Reworking a nanobody against a UPF0033 domain-containing protein, round by round

The target is a UPF0033 domain-containing protein from Gluconobacter: MTKNDINVLDVRHLICPMTTVHVRLRLDNMTSGEVINILVKGEEPRRNVASSIRSLGHEILETSGTSEAAEDYCFRVVKA
The starting binder is a nanobody, numbered like the target in plain sequence order: QVQLVESGGGLVQAGGSLRLSCAASGRTSSIHIYGWFRQAPGKERESVAAIFVGFGLTHYADSVKGRFTISRDNSKNTVYLQMNSLKPEDTAVYYCAAGGPYIDPGSLDYDYWGQGTQVTVSS

This is the structural model for those sequences.
């Protein structure tokens, strides 16, 4: 009711491996079928986070960038 | 440091519209999220809307969905709240807030707050 119209995890301030650690922890605490938007910065985190999400069995529905910032990416992810 | 200055408040008839603005200045490059909050007399401050920098991801309180729209002008470091179909229940002081990473949109954990602007909706 009060907080989460859209579920977002913003890890653009972190570098690997801490980005993948935080992403895994958040996904582990979610219920199957829930959707989250994960914000990352940099090509290395983009590749590593995507790989980690898929290797854990979750589904990336969409990956998007923004004209406002180079190398900022958003993954829309479904918890398996 | 970041400073936030709200404007656009005032008195408006029920069913009317008002647009609030929040000008951000200072070290704004560290800001990941902006939020609008409100506090009516005798009530707790509550989240109204929030927007994440860069992706247009937004959050709205259920009571304002479909009536209020948060937006951001990247070039001017300005966040807006377009308030349509206003009701007397929307009467409150409206606050702009800004925060770095890890801020949940609906929480009060934002790092910077404006002074507030009064919105009064008469019937």
């Amino acid at each position: 009711m009060t907080k989460n119209d859209i579920n977002v995890l913003d890890v653009r301030h972190l570098i690997c491996p801490m980005t993948t650690v935080h992403v895994r922890l958040r996904l582990d605490n979610m219920t199957s079928g829930e959707v989250i938007n994960i914000l990352v910065k940099g090509e290395e985190p983009r590749r590593n986070v995507a790989s980690s999400i898929r290797s854990l069995g979750h589904e990336i529905l969409e990956t998007s960038g923004t004209s406002e910032a180079a190398e900022d990416y958003c993954f829309r992810v479904v918890k398996a | 440091q970041v400073q936030l200055v709200e404007s656009g408040g005032g008195l408006v008839q029920a069913g009317g519209s008002l647009r609030l603005s929040c000008a951000a200045s200072g070290r704004t490059s560290s800001i990941h999220i902006y939020g609008w909050f409100r506090q009516a007399p005798g009530k707790e401050r509550e989240s109204v809307a929030a927007i994440f920098v860069g992706f247009g991801l937004t959050h709205y309180a259920d009571s304002v969905k479909g009536r209020f729209t948060i937006s951001r002008d990247n070039s001017k470091n300005t966040v807006y709240l377009q308030m349509n179909s206003l009701k007397p229940e929307d009467t409150a002081v409206y606050y702009c807030a800004a925060g770095g990473p890890y801020i949940d949109p609906g929480s009060l954990d934002y790092d910077y707050w404006g002074q507030g602007t009064q919105v009064t909706v008469s019937s």
All structures here are computed, and so is the direction of every change in binding; no measurement has confirmed any of it.

Q: Round 1 makes two replacements in the starting binder, which serves as the first parent sequence: Phe55→Thr in the second binding loop (CDR2) and Ser107→Asn in the third (CDR3). What happens to binding?

A: The pair is predicted to diminish binding, so the parent sequence stays. In the parent, the binder's Phe55 lies against the target's Leu39, Gly65, Thr66, Asp72, Tyr73 and Cys74, while Ser107 has no lasting contact. The model cannot place either new residue with confidence. Threonine is much smaller than phenylalanine and has no ring, so it probably fills that broad contact poorly.

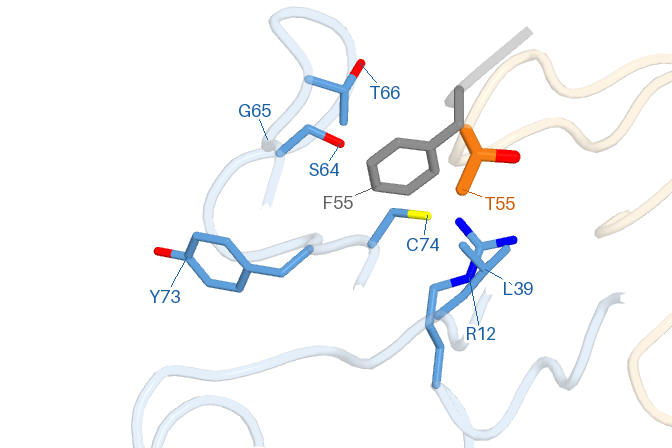
Phe55→Thr, with the old side chain in gray, the new one in orange and target residues including Leu39, Thr66, Tyr73 and Cys74 in blue. Each close-up shows one of several predicted models, with close polar atoms joined by dashes; the text counts only contacts that most of the models share.

Q: Round 2 tries His32→Ile in the first binding loop (CDR1), with Gly54→Ser and Leu57→Arg in CDR2. Does the trio help?

A: It scores below the parent sequence, which is kept. The binder's His32 hydrogen-bonds to the target's Asp10 and rests against it, the backbone of Gly54 hydrogen-bonds to Thr66, and Leu57 sits against Val8 and Asn37. None of these contacts can be relied on in the variant's uncertain model. One likely factor is Arg57, which puts a charge where a greasy side chain had been. The three effects cannot be separated.

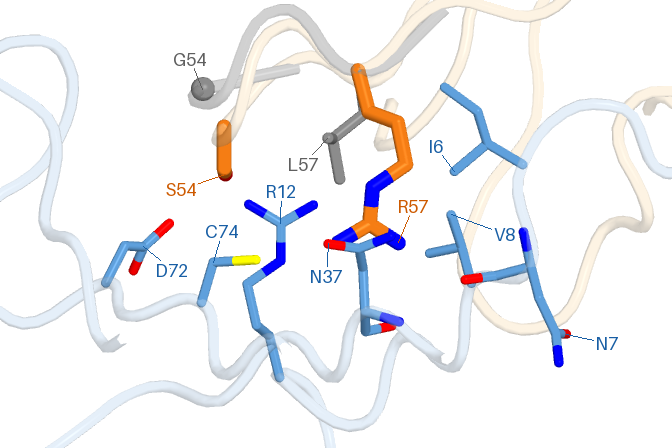
Leu57→Arg and Gly54→Ser, drawn with target residues including Val8, Asn37 and Asp72.

Q: In round 3, two CDR2 positions change: Phe52→Ile and Gly54→Phe. Is the result a stronger or a weaker binder?

A: It is expected to be a weaker binder, and the parent sequence carries on. The binder's Phe52 lies against the target's Val8, and Gly54 offers its backbone to Thr66. Neither replacement has a dependable modelled position. Glycine has no side chain, so the bulky ring of Phe54 may crowd a tight spot, though the change at 52 could also contribute.

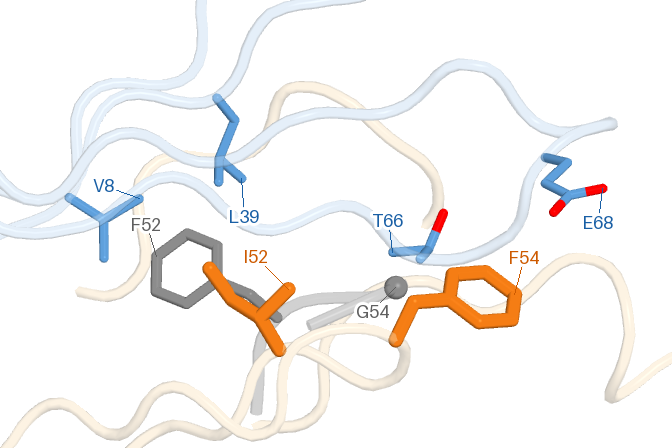
Phe52→Ile and Gly54→Phe, near the target's Val8, Leu39, Thr66 and Glu68.

Q: Round 4 alters three neighbors in CDR2: Val53→Trp, Gly54→Tyr and Phe55→Leu. How does the variant fare?

A: These replacements are predicted to be harmful together, and none is carried forward. In the parent sequence, backbone hydrogen bonds run from the binder's Val53 to the target's Arg12 and from Gly54 to Thr66, beside the wide contact made by Phe55. The model gives no trustworthy placement for the new trio. Two large aromatic side chains in place of small residues may disturb this stretch, but the round does not show which change matters most.

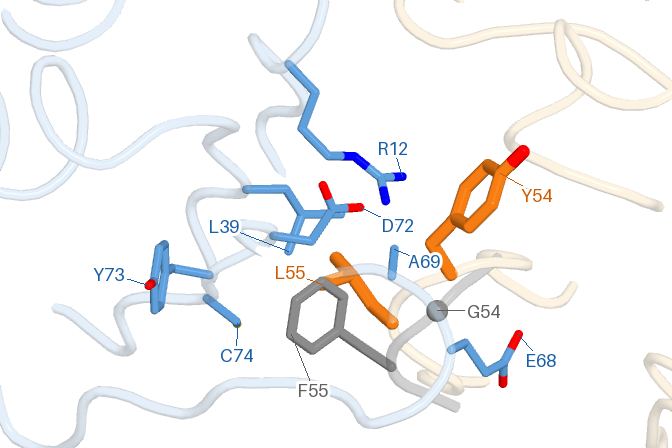
Phe55→Leu and Gly54→Tyr, with the target's Arg12, Leu39, Asp72 and Tyr73 among the residues drawn.

Q: Round 5 spreads its replacements over all three loops: His32→Trp in CDR1, Thr58→Ala in CDR2 and Tyr102→Arg in CDR3. Gain or loss?

A: A predicted loss, so the parent sequence is unchanged. The binder's His32 bonds to the target's Asp10, Thr58 only grazes Ile6, and Tyr102 lies against His13 and His22. The variant's contacts are not predicted with confidence. Arg102 trades an aromatic ring for a flexible charged chain, which may suit the two histidines less well; the change at 32 could weigh just as much.

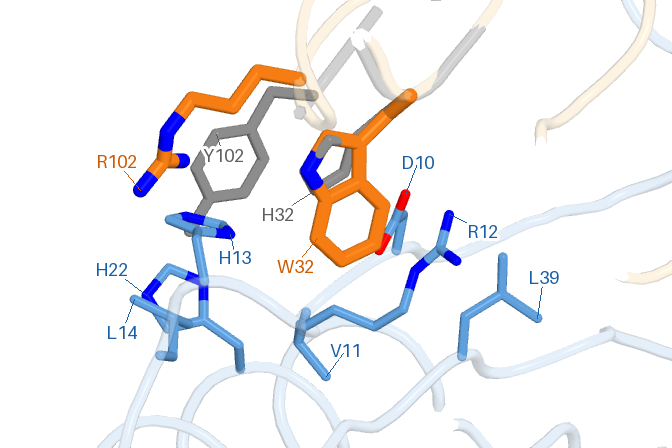
His32→Trp and Tyr102→Arg, with the target's Asp10, Arg12, His13 and His22 among the residues shown.

Q: Round 6 combines Phe55→Tyr in CDR2 with Tyr102→Glu and Asp104→Ala in CDR3. Does binding improve?

A: No: the variant scores below the parent sequence, which remains in place. The binder's Phe55 and Tyr102 both contact the target, the latter through His13 and His22, whereas Asp104 has no stable contact to lose. All three new residues are modelled without confidence. Tyr55 keeps the ring but adds a polar hydroxyl, which may be unwelcome in a contact made by a purely greasy side chain. Glu102 may be equally to blame.

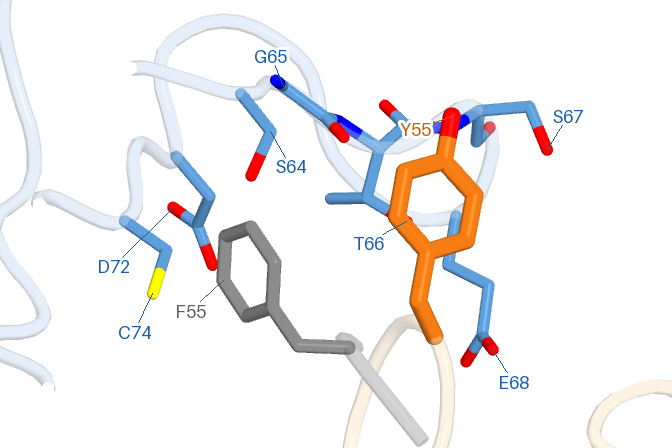
Phe55→Tyr, shown with target residues including Gly65, Thr66, Asp72 and Cys74.

Q: Round 7 pairs Gly54→Glu in CDR2 with Tyr102→Phe in CDR3. What is the effect?

A: Binding is predicted to diminish, and the parent sequence stands. The binder's Gly54 makes its backbone hydrogen bond to the target's Thr66, and Tyr102 touches His13 and His22. Neither set of contacts is confidently reproduced. Phe102 differs from tyrosine only by a missing hydroxyl, while Glu54 adds both size and charge, so position 54 is the likelier source of trouble, though that is not proven.

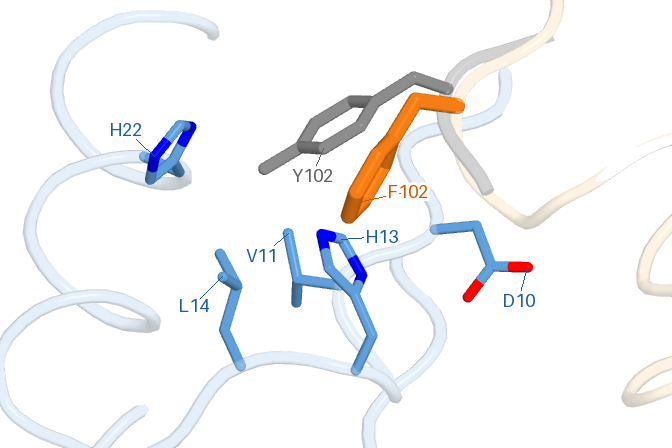
Tyr102→Phe, with the target's Asp10, His13 and His22 among the residues drawn.

Q: Round 8 returns to CDR2 with Phe52→Leu and Gly54→Asn. Would this variant replace the parent sequence?

A: It would not; it is expected to be a weaker binder. The binder's Phe52 rests on the target's Val8, and Gly54's backbone reaches Thr66. The new model does not settle on a position for either replacement. Leucine is still greasy and could in principle suit Val8, so the added side chain at 54 is a reasonable suspect, but the pair was tested only as a pair.

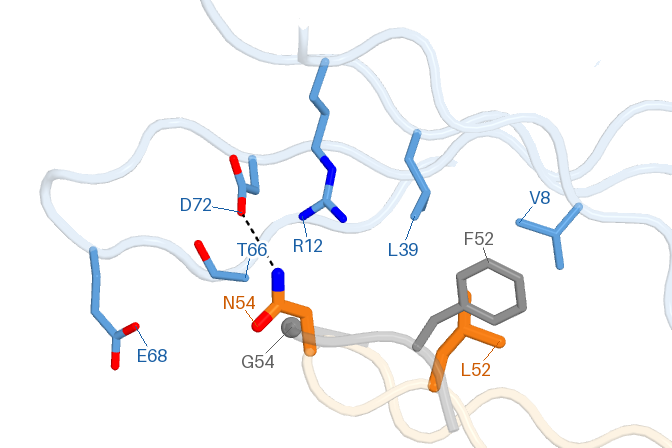
Phe52→Leu and Gly54→Asn, near target residues including Val8, Leu39, Thr66 and Asp72.

Q: Round 9 makes three CDR2 replacements: Gly54→Asp, Phe55→Tyr and Leu57→Pro. Helpful, harmless or harmful?

A: Harmful, according to the prediction, and the parent sequence is retained. All three original residues touch the target: Gly54 at Thr66, Phe55 across a patch from Leu39 to Cys74, and Leu57 at Val8 and Asn37. The variant offers no reliable contacts in exchange. Proline restricts the backbone, which may upset the loop, but the other two changes leave its share unclear.

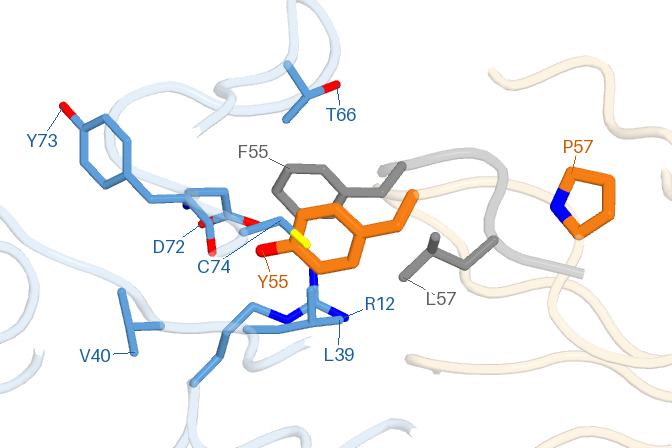
Phe55→Tyr and Leu57→Pro, with the target's Leu39, Thr66, Asp72 and Tyr73 among the residues shown.

Q: Round 10 replaces His32→Arg in CDR1 and Ser107→Thr in CDR3. Where does this variant land?

A: About level with the parent sequence: the pair is predicted to be close to harmless, but it brings no gain and is not adopted. The binder's His32 hydrogen-bonds to the target's Asp10, while Ser107 has no lasting contact. The replacements themselves are not confidently placed. Arginine is positively charged and Asp10 negatively charged, so attraction between them might make up for the lost histidine.

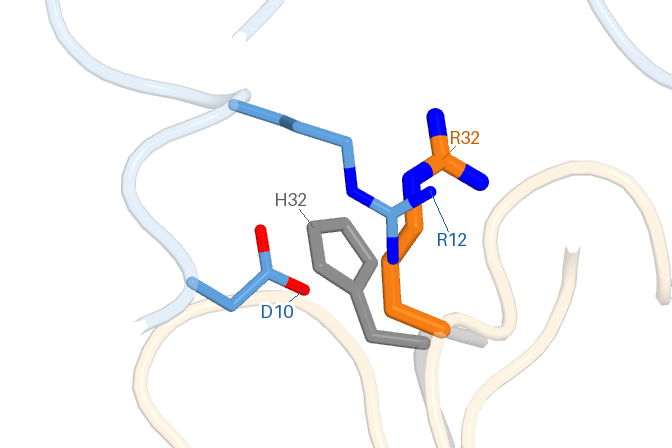
His32→Arg, beside the target's Asp10 and Arg12.

Q: Round 11 puts two amide side chains into CDR2, Gly54→Gln and Phe55→Asn. Does the target accept them?

A: The prediction says not: the variant scores below the parent sequence, which continues. The parent's backbone hydrogen bond from Gly54 to the target's Thr66 and the broad contact of Phe55 have no confident counterpart. Asn55 is small and polar where the binder had a large, greasy ring, a plausible reason for the loss, although Gln54 came along with it.

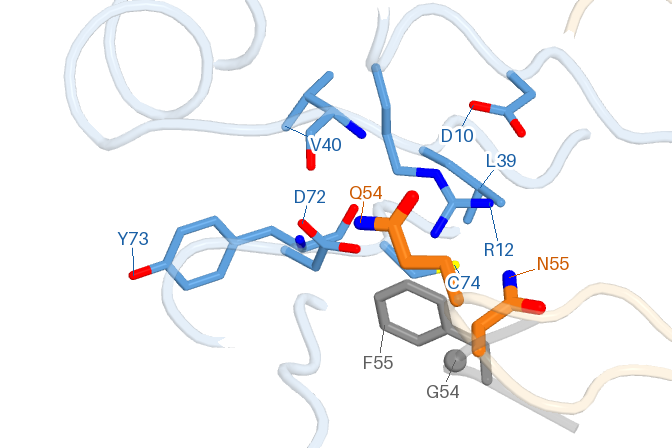
Phe55→Asn and Gly54→Gln, with the target's Leu39, Asp72, Tyr73 and Cys74 among the residues drawn.

Q: Round 12 works entirely within CDR3: Gly99→Ser, Ile103→Gly and Leu108→Gln. What do these three do?

A: Together they are predicted to boost binding, and all three are carried into a new parent sequence. The contacts do not explain why. None of the three residues has a stable contact with the target before or after, and the binder's Tyr102 even loses its contacts with the target's His13 and His22. An effect on the loop itself is possible, but nothing here demonstrates it, and no single replacement can take the credit.

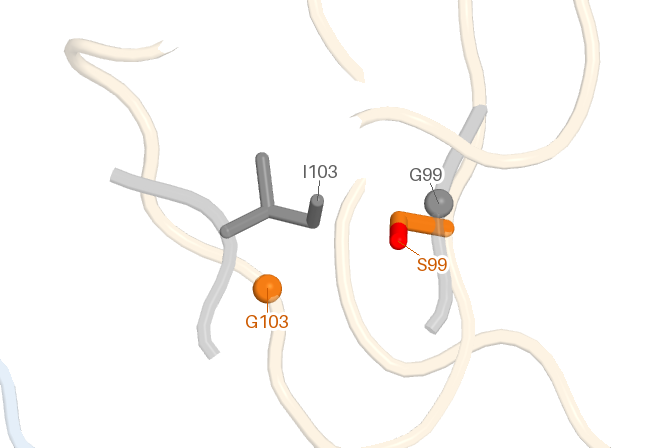
Ile103→Gly and Gly99→Ser, in a view where no target residue is close enough to be drawn.

Q: Round 13 adds Ile33→Leu in CDR1 and Phe52→Leu in CDR2 to the parent sequence. How does the pair compare?

A: It scores far above the parent sequence, a large predicted gain, and both replacements are kept. Leu33 now lies against the target's Asn4 and Ile6, where Ile33 had no steady contact. Leu52 keeps Val8 but gives up the contacts Phe52 had with Asp10 and Leu39. The whole pose shifts: the binder's His32 gains Val8, Phe37 gains Thr2 and Ser47 hydrogen-bonds to Asp5. In return, His32 leaves Arg12, Val53 loses its backbone hydrogen bond to Arg12, and Leu57 leaves Val8. The new greasy contact at Leu33 may contribute, but the two changes were not tested apart.

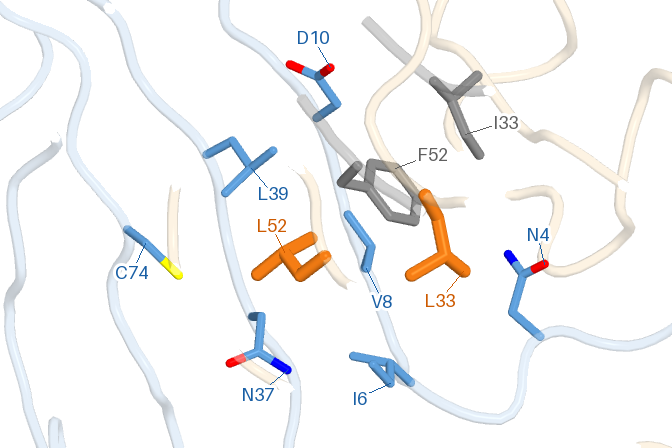
Phe52→Leu and Ile33→Leu, with the target's Asn4, Ile6, Val8 and Leu39 among the residues shown.

Q: Round 14 touches each loop once: His32→Tyr in CDR1, Phe55→Ile in CDR2 and Tyr102→Phe in CDR3. What follows?

A: A large predicted loss; the parent sequence from round 13 stays. There the binder's His32 contacts the target's Val8 and Asp10, with a hydrogen bond to the latter, and Phe55 covers Leu39, Ser64, Gly65, Thr66, Asp72, Tyr73 and Cys74. Tyr102 merely brushes His13. The variant has no dependable contacts at these positions. Ile55 is greasy but lacks the flat ring, which may matter over so wide a patch; His32→Tyr may matter too.

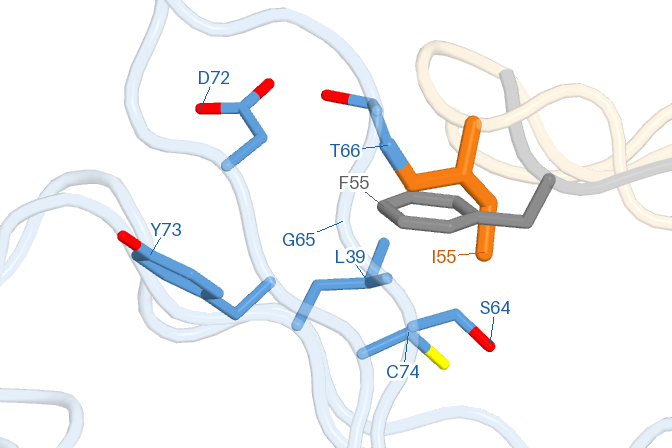
Phe55→Ile, with the target's Leu39, Thr66, Asp72, Tyr73 and Cys74 among the residues drawn.

Q: Round 15 changes Tyr102→Leu, Gly106→Pro and Tyr110→Ser, all in CDR3. Does the loop tolerate this?

A: Poorly, by the prediction: the variant scores far below the parent sequence and is dropped. Pro106 does gain a contact with the target's His13, where Gly106 only skimmed Arg26. But the binder's Tyr110 had shared a backbone hydrogen bond with Thr2 and rested on Lys3 and Asn4, and Ser110 does neither. Gln108 also loses its backbone hydrogen bonds to Asn4, and Trp113 its contact with Thr2. Serine is far smaller than tyrosine, which may help explain the lost grip, though three changes came together.

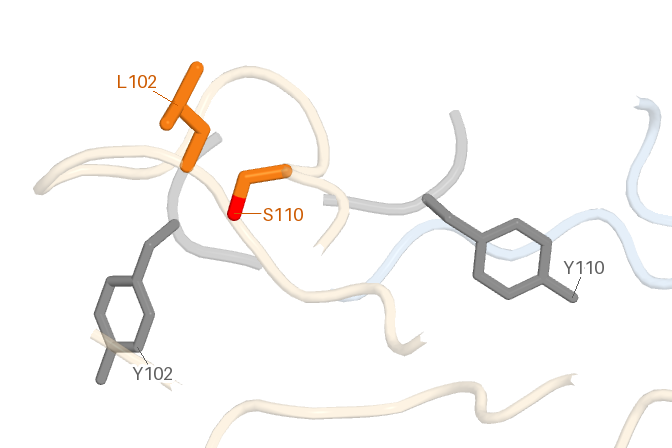
Tyr110→Ser and Tyr102→Leu, in a view where no target residue is close enough to be drawn.

Q: Round 16 tests Gly54→Asn in CDR2 with Gln108→Thr and Asp109→Leu in CDR3. Stronger or weaker?

A: Much weaker, as far as the prediction goes, and the parent sequence is kept. The binder's Gly54 bonds through its backbone to the target's Thr66, Gln108 does so to Asn4, and Asp109 lightly touches Thr2, Lys3 and Asn4. The model supports none of these in the variant. Leu109 removes a negative charge close to the positively charged Lys3, one possible cost among three changes.

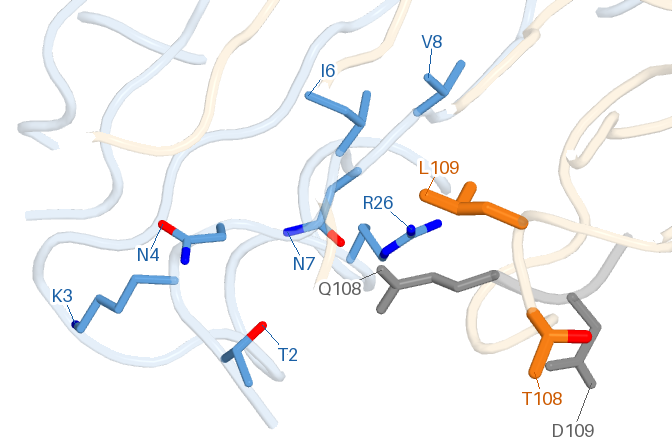
Gln108→Thr and Asp109→Leu, with the target's Thr2, Lys3, Asn4 and Ile6 among the residues shown.

Q: Round 17 combines Leu57→Phe in CDR2 with Tyr110→Asp in CDR3. What is the outcome?

A: The pair is predicted to be strongly harmful, leaving the parent sequence as it was. The binder's Leu57 lies against the target's Ile6, while Tyr110 contacts Lys3 and Asn4 and shares a backbone hydrogen bond with Thr2. Neither new side chain is placed reliably. Asp110 lacks tyrosine's size and ring, so it probably cannot cover the same surface; how much Phe57 adds to the loss is unknown.

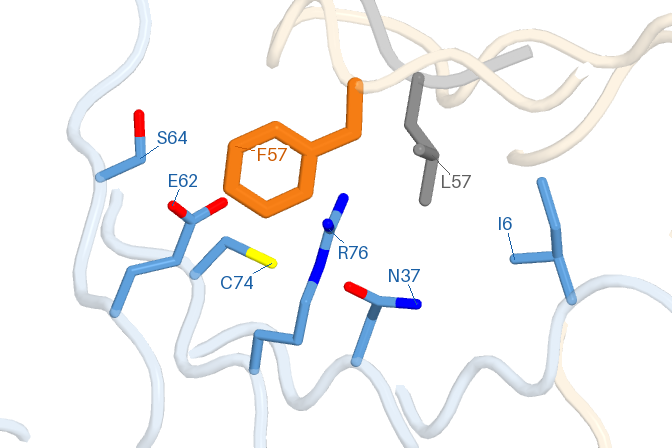
Leu57→Phe, with the target's Ile6, Asn37, Ser64 and Cys74 among the residues drawn.

Q: Round 18 swaps two greasy residues for polar ones, Leu33→Asn in CDR1 and Ile51→Ser in CDR2. Can the binder afford it?

A: Apparently not: this is another large predicted loss, and neither replacement is kept. The binder's Leu33 rests against the target's Asn4 and Ile6, and Ile51 lightly meets Ile6. The variant's model gives no confident contact for either position. Polar side chains probably suit the greasy Ile6 less well, though the round cannot divide the effect between them.

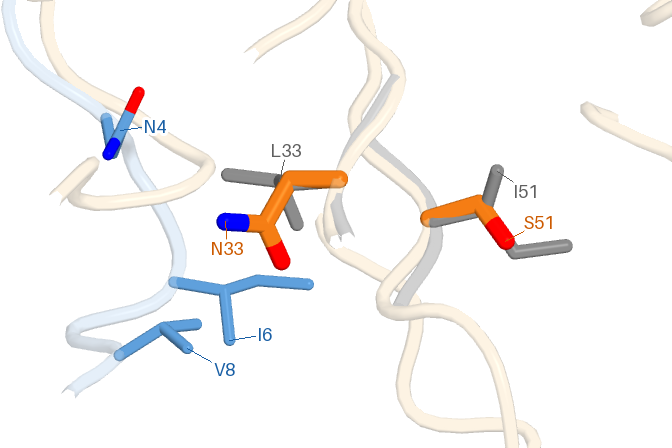
Leu33→Asn and Ile51→Ser, near the target's Asn4, Ile6 and Val8.

The overall best is therefore the parent sequence from round 13, predicted to bind far better than the starting binder. It carries Ile33→Leu, Phe52→Leu, Gly99→Ser, Ile103→Gly and Leu108→Gln: QVQLVESGGGLVQAGGSLRLSCAASGRTSSIHLYGWFRQAPGKERESVAAILVGFGLTHYADSVKGRFTISRDNSKNTVYLQMNSLKPEDTAVYYCAASGPYGDPGSQDYDYWGQGTQVTVSS

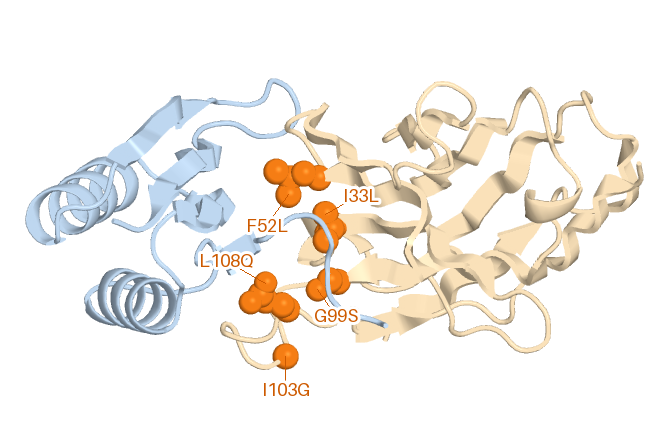
The whole final complex, with the target in pale blue, the binder in pale orange and the side chains that differ from the start as orange spheres.

What does this target want from a binder? The predictions favor a large, greasy aromatic at position 55, set against the target's patch from Leu39 to Cys74. Threonine, leucine, isoleucine, asparagine and tyrosine all appear there only in losing rounds, each time with company. They also favor glycine at 54, whose backbone meets Thr66: every larger residue tried there belongs to a losing variant, but none was tested alone.

Around the target's Ile6 and Val8, the predictions favor medium-sized greasy side chains: leucine at 33, 52 and 57. Leu52 lost alongside Asn54 and won alongside Leu33, so its value seems to depend on its surroundings. At 57, arginine, proline and phenylalanine all came with losses. Polar residues at 33 and 51 are best avoided, though those two were changed together.

At 32, histidine facing Asp10 is the safest choice. Arginine came out about level, while isoleucine, tryptophan and tyrosine appeared only in losing groups. In CDR3, Tyr110 looks valuable against the target's first few residues, and both serine and aspartate there accompanied large losses. Gln108 adds backbone hydrogen bonds to Asn4 in the final model. Tyr102 is harder to judge: its replacements all sat in losing rounds, yet the design improved even as that residue let go of His13 and His22.

The final model also pairs the binder's Arg72 with the target's Glu68 in a salt bridge, a contact no round tested. In short, the predictions favor keeping the ring at 55, the bare glycine at 54 and the leucines near Ile6 and Val8, and avoiding bulk at 54 or charge at 57.